Engineer: The target is an SCP2 domain-containing protein from Chloroflexota: MPKEELCMSIPFPSDQWIKAMMEDLNHSSSYEEAAKNWEGDFVFVIEPGGKLDKPVRLYMDLWHGKCRNAYQIPDGEVVNSAFRLSGPVAVWKKVMTKQLDPMQAMMTGQLKLTGNMAMVMRNVRAAKELVESCTRIPTEFPL

The starting minibinder is: GYTRRDVRNLVRAMRRRGIPPRRRRELLRALPYILGMGPRAAEKLKAMTTAEIIEVLESFYEVYVKQ

A model of the two together, with the target as the first chain:
């Protein structure tokens, strides 16, 4: 039995998952270097698909190469963020497993960005390091 | 989508000194097509300055060409 299917995988999307990502990012020197001048928090909206019946919103406060806070946003809570990135869970899986380039996903509209697109597009290496972090988290997708 | 060759050529062209302003504007107008941008993303380019677009191209070059 593969370990990641029974004991070691973390369900995505979840509060546990985004906190694991915060921990990984805060120990990543490559992310810290790539994002050292970045200022802007994110809401990630994972839209239904497969076994996911309703949208889930995840928050990350990304600041100067660190993630200062991360949690699943409770239903009904209003969070104002510098950026919002939304799309179907199947698209998120493709990006998080390097089957779809994150910049391509945003530029084609498969993930919809609200916020200063120019800032994100000027920080391609930081975006790629976020995906690298995703690949290090043993993840169970609801698909 | 876009190719590494297309990005490299755009970055090289935009880094050249002496490129006529008209030629530079033509390259910038072609950018959405070269990057394979959908209509919503292409619309957001209208709000970018020339300096911002150059920084975007340089950031793409660092990841997709130089690596």

Analyst: Every structure and outcome here is a computed prediction, with no experimental confirmation.

Engineer: The first mutant is Gly1→Ala/Ala41→Gly/Phe60→Tyr/Tyr64→Lys. Gly1 grazes target Gln104, and Ala41 touches target Met107. Phe60 rests on target Met103, Met107, Met121 and Val124, while Tyr64 hydrogen-bonds to target Asp101. Does this weaken predicted binding?

Analyst: Yes, it does, and no reliable binding arrangement emerges. Added polarity beside a greasy patch may hurt, but no single swap can be blamed.

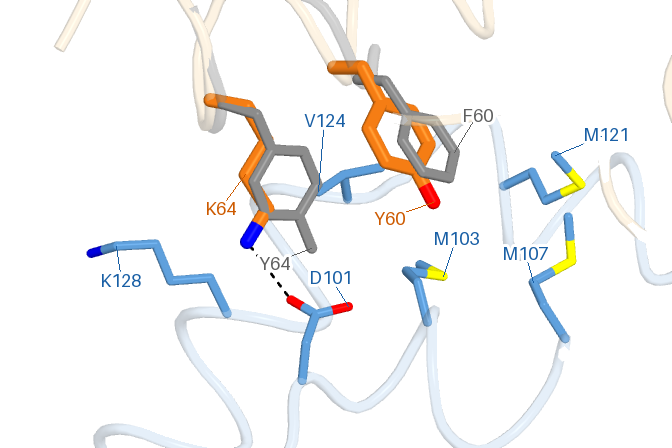
Phe60→Tyr/Tyr64→Lys near target Asp101, Met103 and Val124, with old side chains gray, new ones orange and target residues blue. Each close-up shows one of several predicted models, with close polar atoms joined by dashes; the text follows the consensus of the predictions, so the two can differ.

Engineer: Met37 touches target Met107 and Met121, and Gly38 shares a backbone hydrogen bond with that Met107. Ser59 bonds to the backbone of target Arg122 and Val124, and Glu62 brushes target Arg125. Quick check on Met37→Tyr/Gly38→Tyr/Ser59→Phe/Glu62→Trp: gain, loss, or wash?

Analyst: A large predicted loss, with the binder's placement uncertain. The rings may crowd places where the chains approach closely.

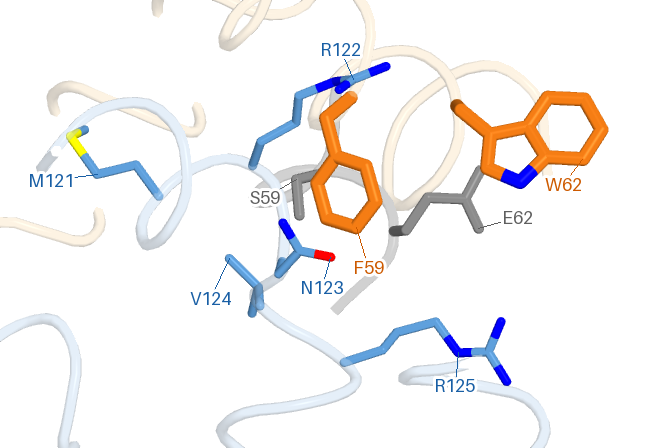
Ser59→Phe/Glu62→Trp beside target Arg122, Val124 and Arg125.

Engineer: Can you tell me whether Phe60→Lys alone, facing the target's methionine patch, improves or worsens binding?

Analyst: It worsens predicted binding greatly, leaving no convincing complex. Burying a charge among nonpolar side chains is probably costly.

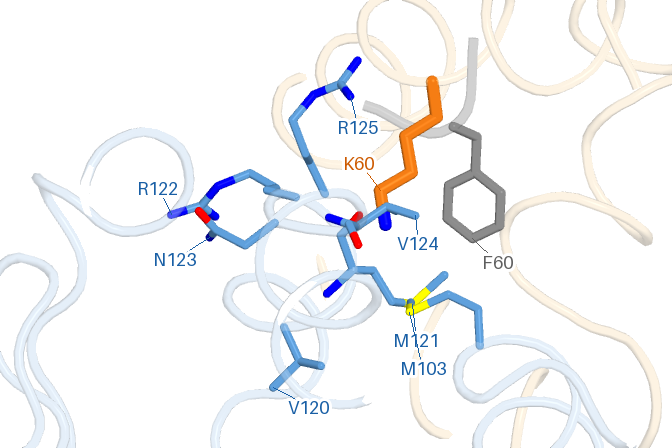
Phe60→Lys laid onto the earlier design's pose, near target Met103, Met121 and Val124.

Engineer: Gly1→Tyr/Glu55→Asp/Phe60→Asp/Tyr64→Lys revisits three positions and shortens Glu55, which forms a salt bridge with target Arg122. Does it weaken predicted binding?

Analyst: Yes, severely, and the docking is unreliable. Charge at binder position 60 is again a suspect. The starting design remains the best design so far.

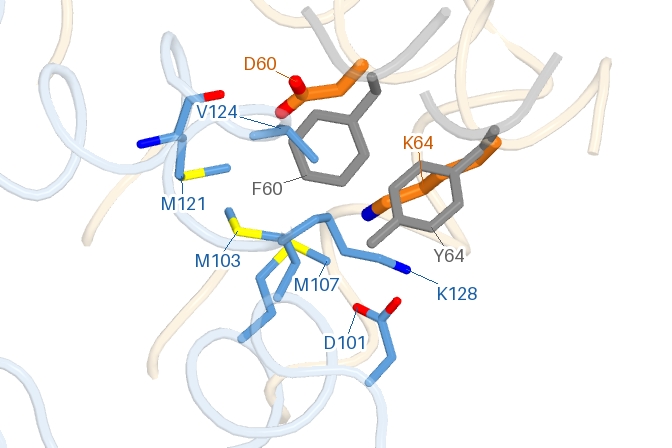
Phe60→Asp/Tyr64→Lys laid onto the earlier design's pose, near target Asp101, Met103 and Val124.

Engineer: Phe60→Ile replaces the ring on that same patch with a branched hydrocarbon. Gain, loss, or wash?

Analyst: A large predicted gain, so it carries forward. Ile60 touches only target Val124. Binder Met37 picks up target Met103, and binder Lys44 reaches target Met107, which loses its packing with binder Leu35 and Ala41 and its bond to binder Gly38. Staying nonpolar probably suits the site, though these contacts don't explain the size of the gain.

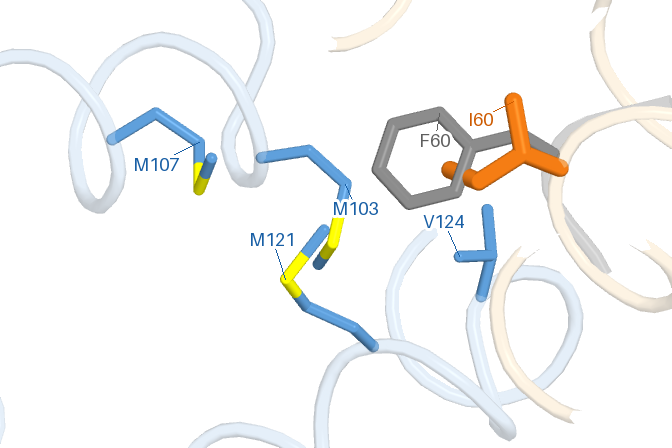
Phe60→Ile among target Met103, Met107, Met121 and Val124.

Engineer: Ile54, in the binder's fourth helix, has no consistent target contact. Does Ile54→Phe improve or worsen binding?

Analyst: It worsens it in the prediction and is dropped. Phe54 also stays off the target, while binder Pro39 gains target Thr108. The contacts offer no clear explanation.

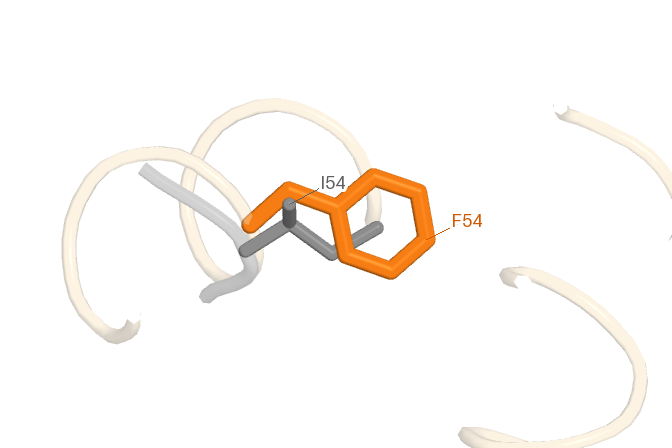
Ile54→Phe, with no target residue close enough to draw.

Engineer: Lys44, in the binder's third helix, lies against target Met107 and Met117. Does Lys44→Tyr weaken binding?

Analyst: No, it strengthens predicted binding greatly and joins Ile60 in the best design so far. Tyr44 keeps both partners. Binder Met37 gains target Gln104, binder Pro39 meets target Thr108, and binder Arg40 forms a backbone hydrogen bond with target Met107. A broad aromatic face plausibly suits methionines better than a flexible, charged chain.

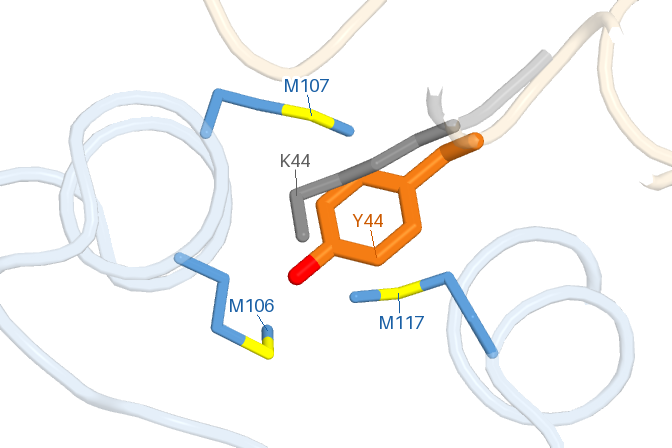
Lys44→Tyr beside target Met106, Met107 and Met117.

Engineer: Binder Ser59 now hydrogen-bonds to the backbone of target Met121, Arg122 and Val124. Ser59→Tyr: gain, loss, or wash?

Analyst: A large predicted loss, so serine stays. Tyr59 leans on target Arg122 and Val124 without those bonds, and binder Ile60 and Val63 lose target Val124. Its hydroxyl probably sits too far out to replace serine's.

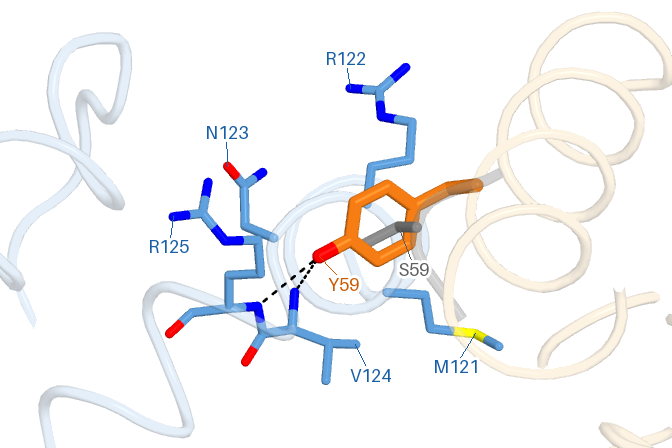
Ser59→Tyr beside target Met121, Arg122 and Val124.

Engineer: Does Asn9→Ala, at a first-helix position without lasting target contact, improve or worsen predicted binding?

Analyst: Neither; it looks neutral and isn't kept. Ala9 doesn't engage the target either, which is probably why.

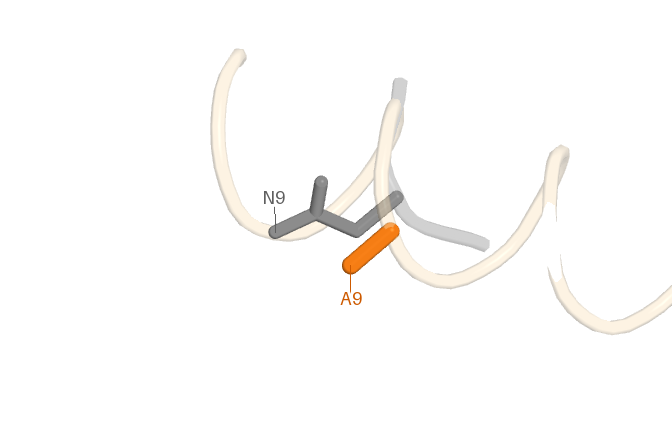
Asn9→Ala, with no target residue near enough to show.

Engineer: Gly38, in a binder loop, now just skims target Met107 and Thr108. Does Gly38→Phe weaken predicted binding?

Analyst: Yes, sharply, so glycine stays. Phe38 touches target Met107, and binder Glu52 and Val56 gain target Arg122. However, the contacts that binder Met37, Pro39 and Arg40 gained with Tyr44 disappear. The loop may need glycine's small size or backbone freedom.

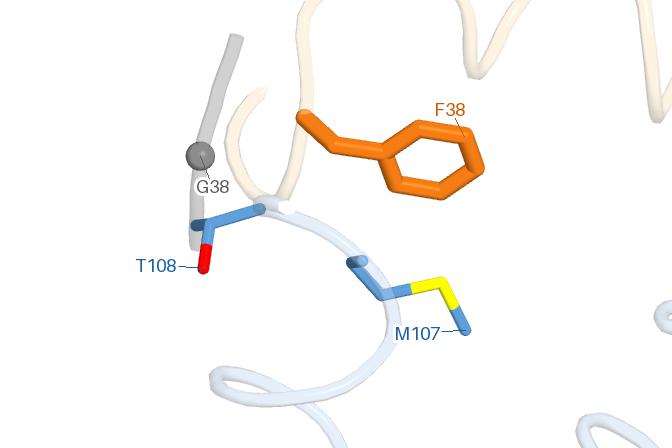
Gly38→Phe beside target Met107 and Thr108.

Engineer: Next is Ala41→Met/Tyr44→Phe/Val63→Gln/Gln67→Tyr. Ala41 grazes target Met107, Tyr44 covers target Met107 and Met117, Val63 meets target Val124, Arg125 and Lys128, and Gln67 has no regular partner. Gain, loss, or wash?

Analyst: A large predicted loss, and none is kept. Met41 reaches target Met121, Phe44 retains only target Met117, Gln63 keeps valine's partners, and Tyr67 stays free. The same contacts around the binder loop vanish. Bulk at position 41 may displace it, but that swap isn't isolated.

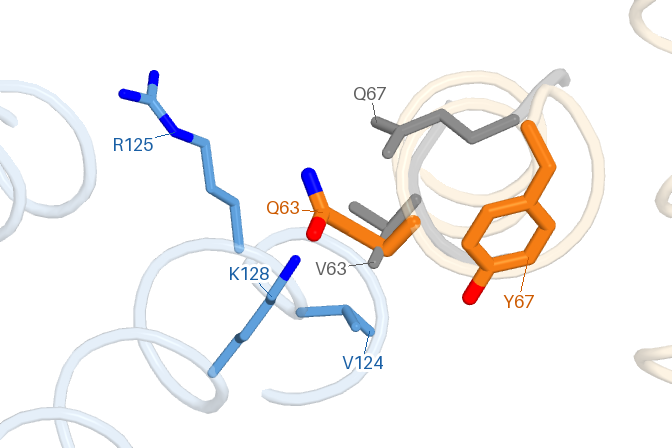
Val63→Gln/Gln67→Tyr with target Val124, Arg125 and Lys128.

Engineer: Can you tell me whether Ala41→Gln alone, at the edge of target Met107, improves or worsens binding?

Analyst: It greatly worsens predicted binding, and the binder can't be placed with confidence. Alanine stays; there may be little room for a longer side chain.

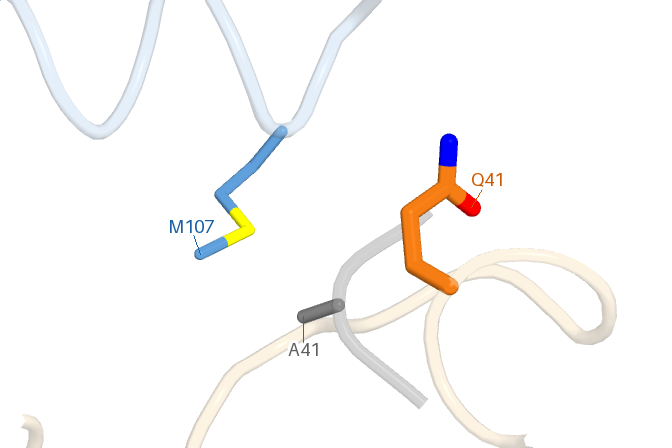
Ala41→Gln laid onto the earlier design's pose, beside target Met107.

Engineer: Does Met37→Tyr/Pro39→Val/Arg40→Met/Tyr44→Ile weaken predicted binding? Met37 touches target Met103, Gln104 and Met107, and Pro39 target Thr108. Arg40 bonds to target Met107, and Tyr44 has its two target methionines.

Analyst: Yes, it does, so the mutant is set aside. Tyr37 loses target Met103 and Val39 disengages. Met40 touches target Met107 and Thr108 without the backbone bond, while Ile44 keeps both methionines. The loop region may fit less well, though the swaps can't be separated.

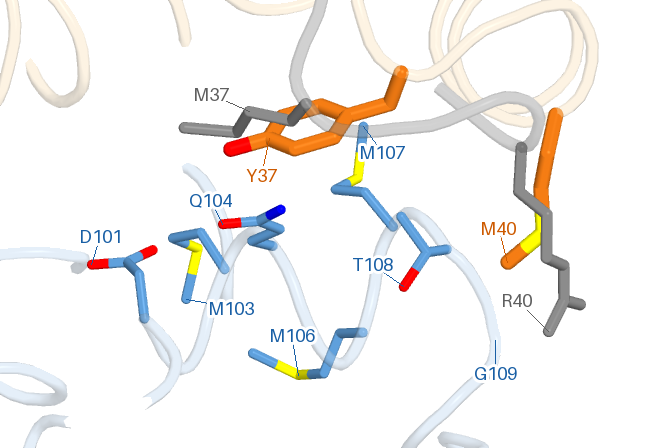
Met37→Tyr/Arg40→Met near target Met103, Gln104, Met107 and Thr108.

Engineer: In Val11→Leu/Lys46→Arg/Thr50→Tyr/Ile60→Phe, only Ile60 starts with a steady contact, to target Val124. Gain, loss, or wash?

Analyst: A predicted gain, and all four carry forward. Phe60 spans target Met103, Met121 and Val124; the other three stay off the interface. Binder Tyr44 and Met48 gain target Met121, and binder Glu52 forms a salt bridge with target Arg122, while binder Pro39 and Arg40 let go. Fuller methionine coverage may help, but isoleucine beats phenylalanine in the starting background, so Phe60 can't take sole credit.

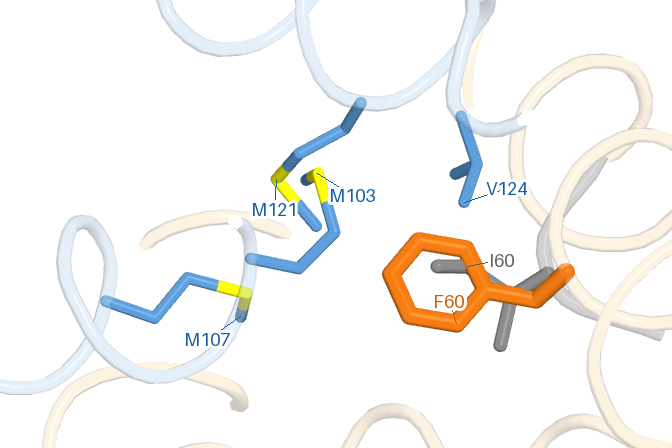
Ile60→Phe among target Met103, Met107, Met121 and Val124.

Engineer: Binder Glu62 only brushes target Arg125. Does Glu62→Lys improve or worsen predicted binding?

Analyst: Neither, and glutamate stays. Lys62 makes the same glancing contact, probably too slight for charge to matter.

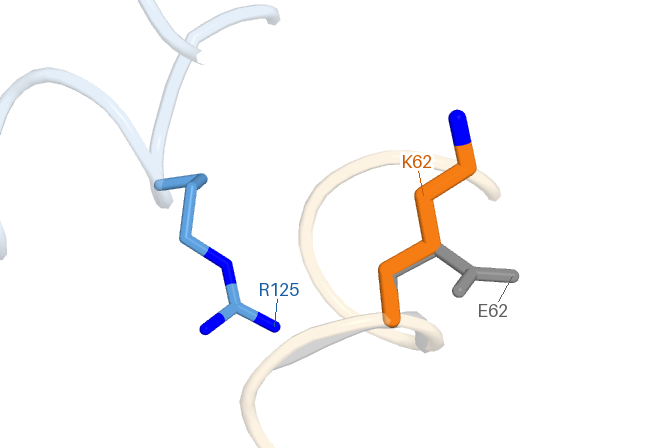
Glu62→Lys beside target Arg125.

Engineer: Glu43, in the binder's third helix, has no stable target partner. Does Glu43→Ala weaken binding?

Analyst: No, predicted binding looks unaffected, and the swap isn't kept. Ala43 stays free. Binder Pro39 and Arg40 regain their contacts, while binder Tyr44 loses target Met121 and binder Glu52 loses its salt bridge. These shifts may cancel.

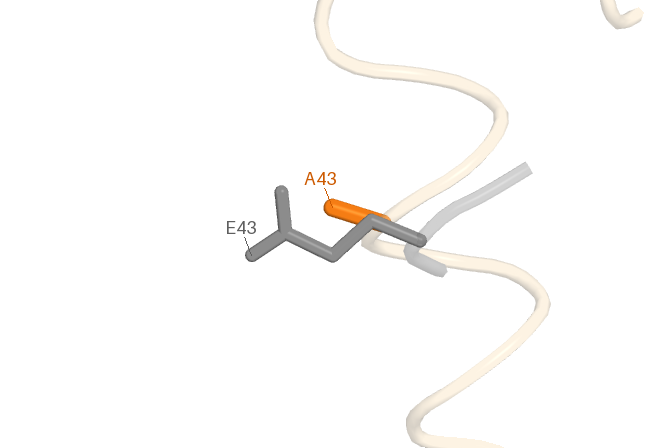
Emphasis on Glu43→Ala, with no target residue within drawing range.

Engineer: Pro32→Arg/Tyr44→Arg/Tyr50→Thr/Ser59→Ala: gain, loss, or wash? Pro32 and Tyr50 are off the interface, Tyr44 covers target Met107, Met117 and Met121, and Ser59 bonds to the target backbone.

Analyst: A large predicted loss. Arg44 touches target Met107 and bonds to its backbone but gives up the other methionines. Ala59 touches target Arg122 without serine's bonds, and Arg32 and Thr50 stay free. Losing the ring at 44 and the hydroxyl at 59 could both contribute.

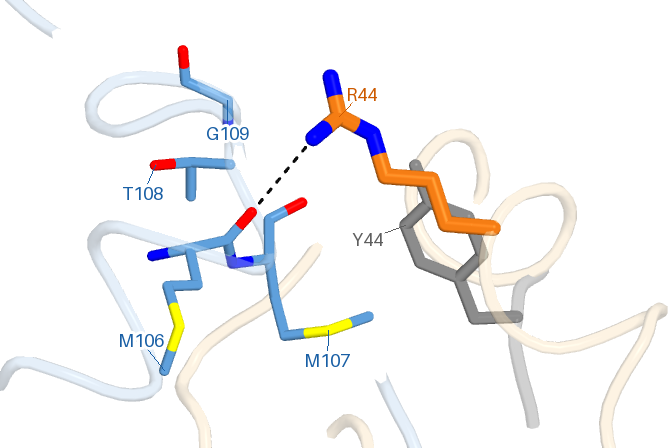
Tyr44→Arg near target Met107 and Thr108, with the old binder laid onto the new pose.

Engineer: Which design is best overall?

Analyst: The one carrying Val11→Leu/Lys44→Tyr/Lys46→Arg/Thr50→Tyr, with phenylalanine restored at position 60. Its modelled interface is confident, and its predicted binding is far better than the starting design's.

Its sequence is: GYTRRDVRNLLRAMRRRGIPPRRRRELLRALPYILGMGPRAAEYLRAMTYAEIIEVLESFYEVYVKQ

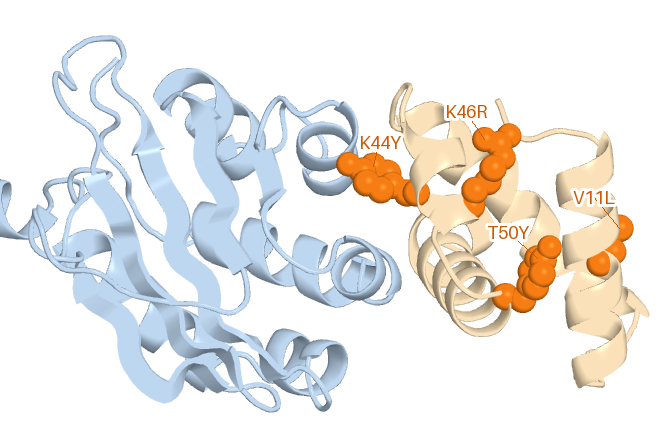
The whole final complex, with the target pale blue, the binder pale orange and side chains that differ from the start as orange spheres.

Engineer: What does this target want from a binder?

Analyst: The predictions favor nonpolar cover for target Met103, Met107, Met117, Met121 and Val124. The binder supplies it through Met37, Met48, Val56, Val63, a tyrosine at 44, and isoleucine or phenylalanine at 60, depending on the surrounding sequence. Around that core, they favor a small serine at 59 to hydrogen-bond with the target backbone. Binder Glu52 and Glu55 pair with target Arg122, and binder Tyr64 bonds to target Asp101, though no lone swap tests those three.

They disfavor charge at binder position 60, bulky replacements for Gly38, Ala41 or Ser59, and phenylalanine at 54.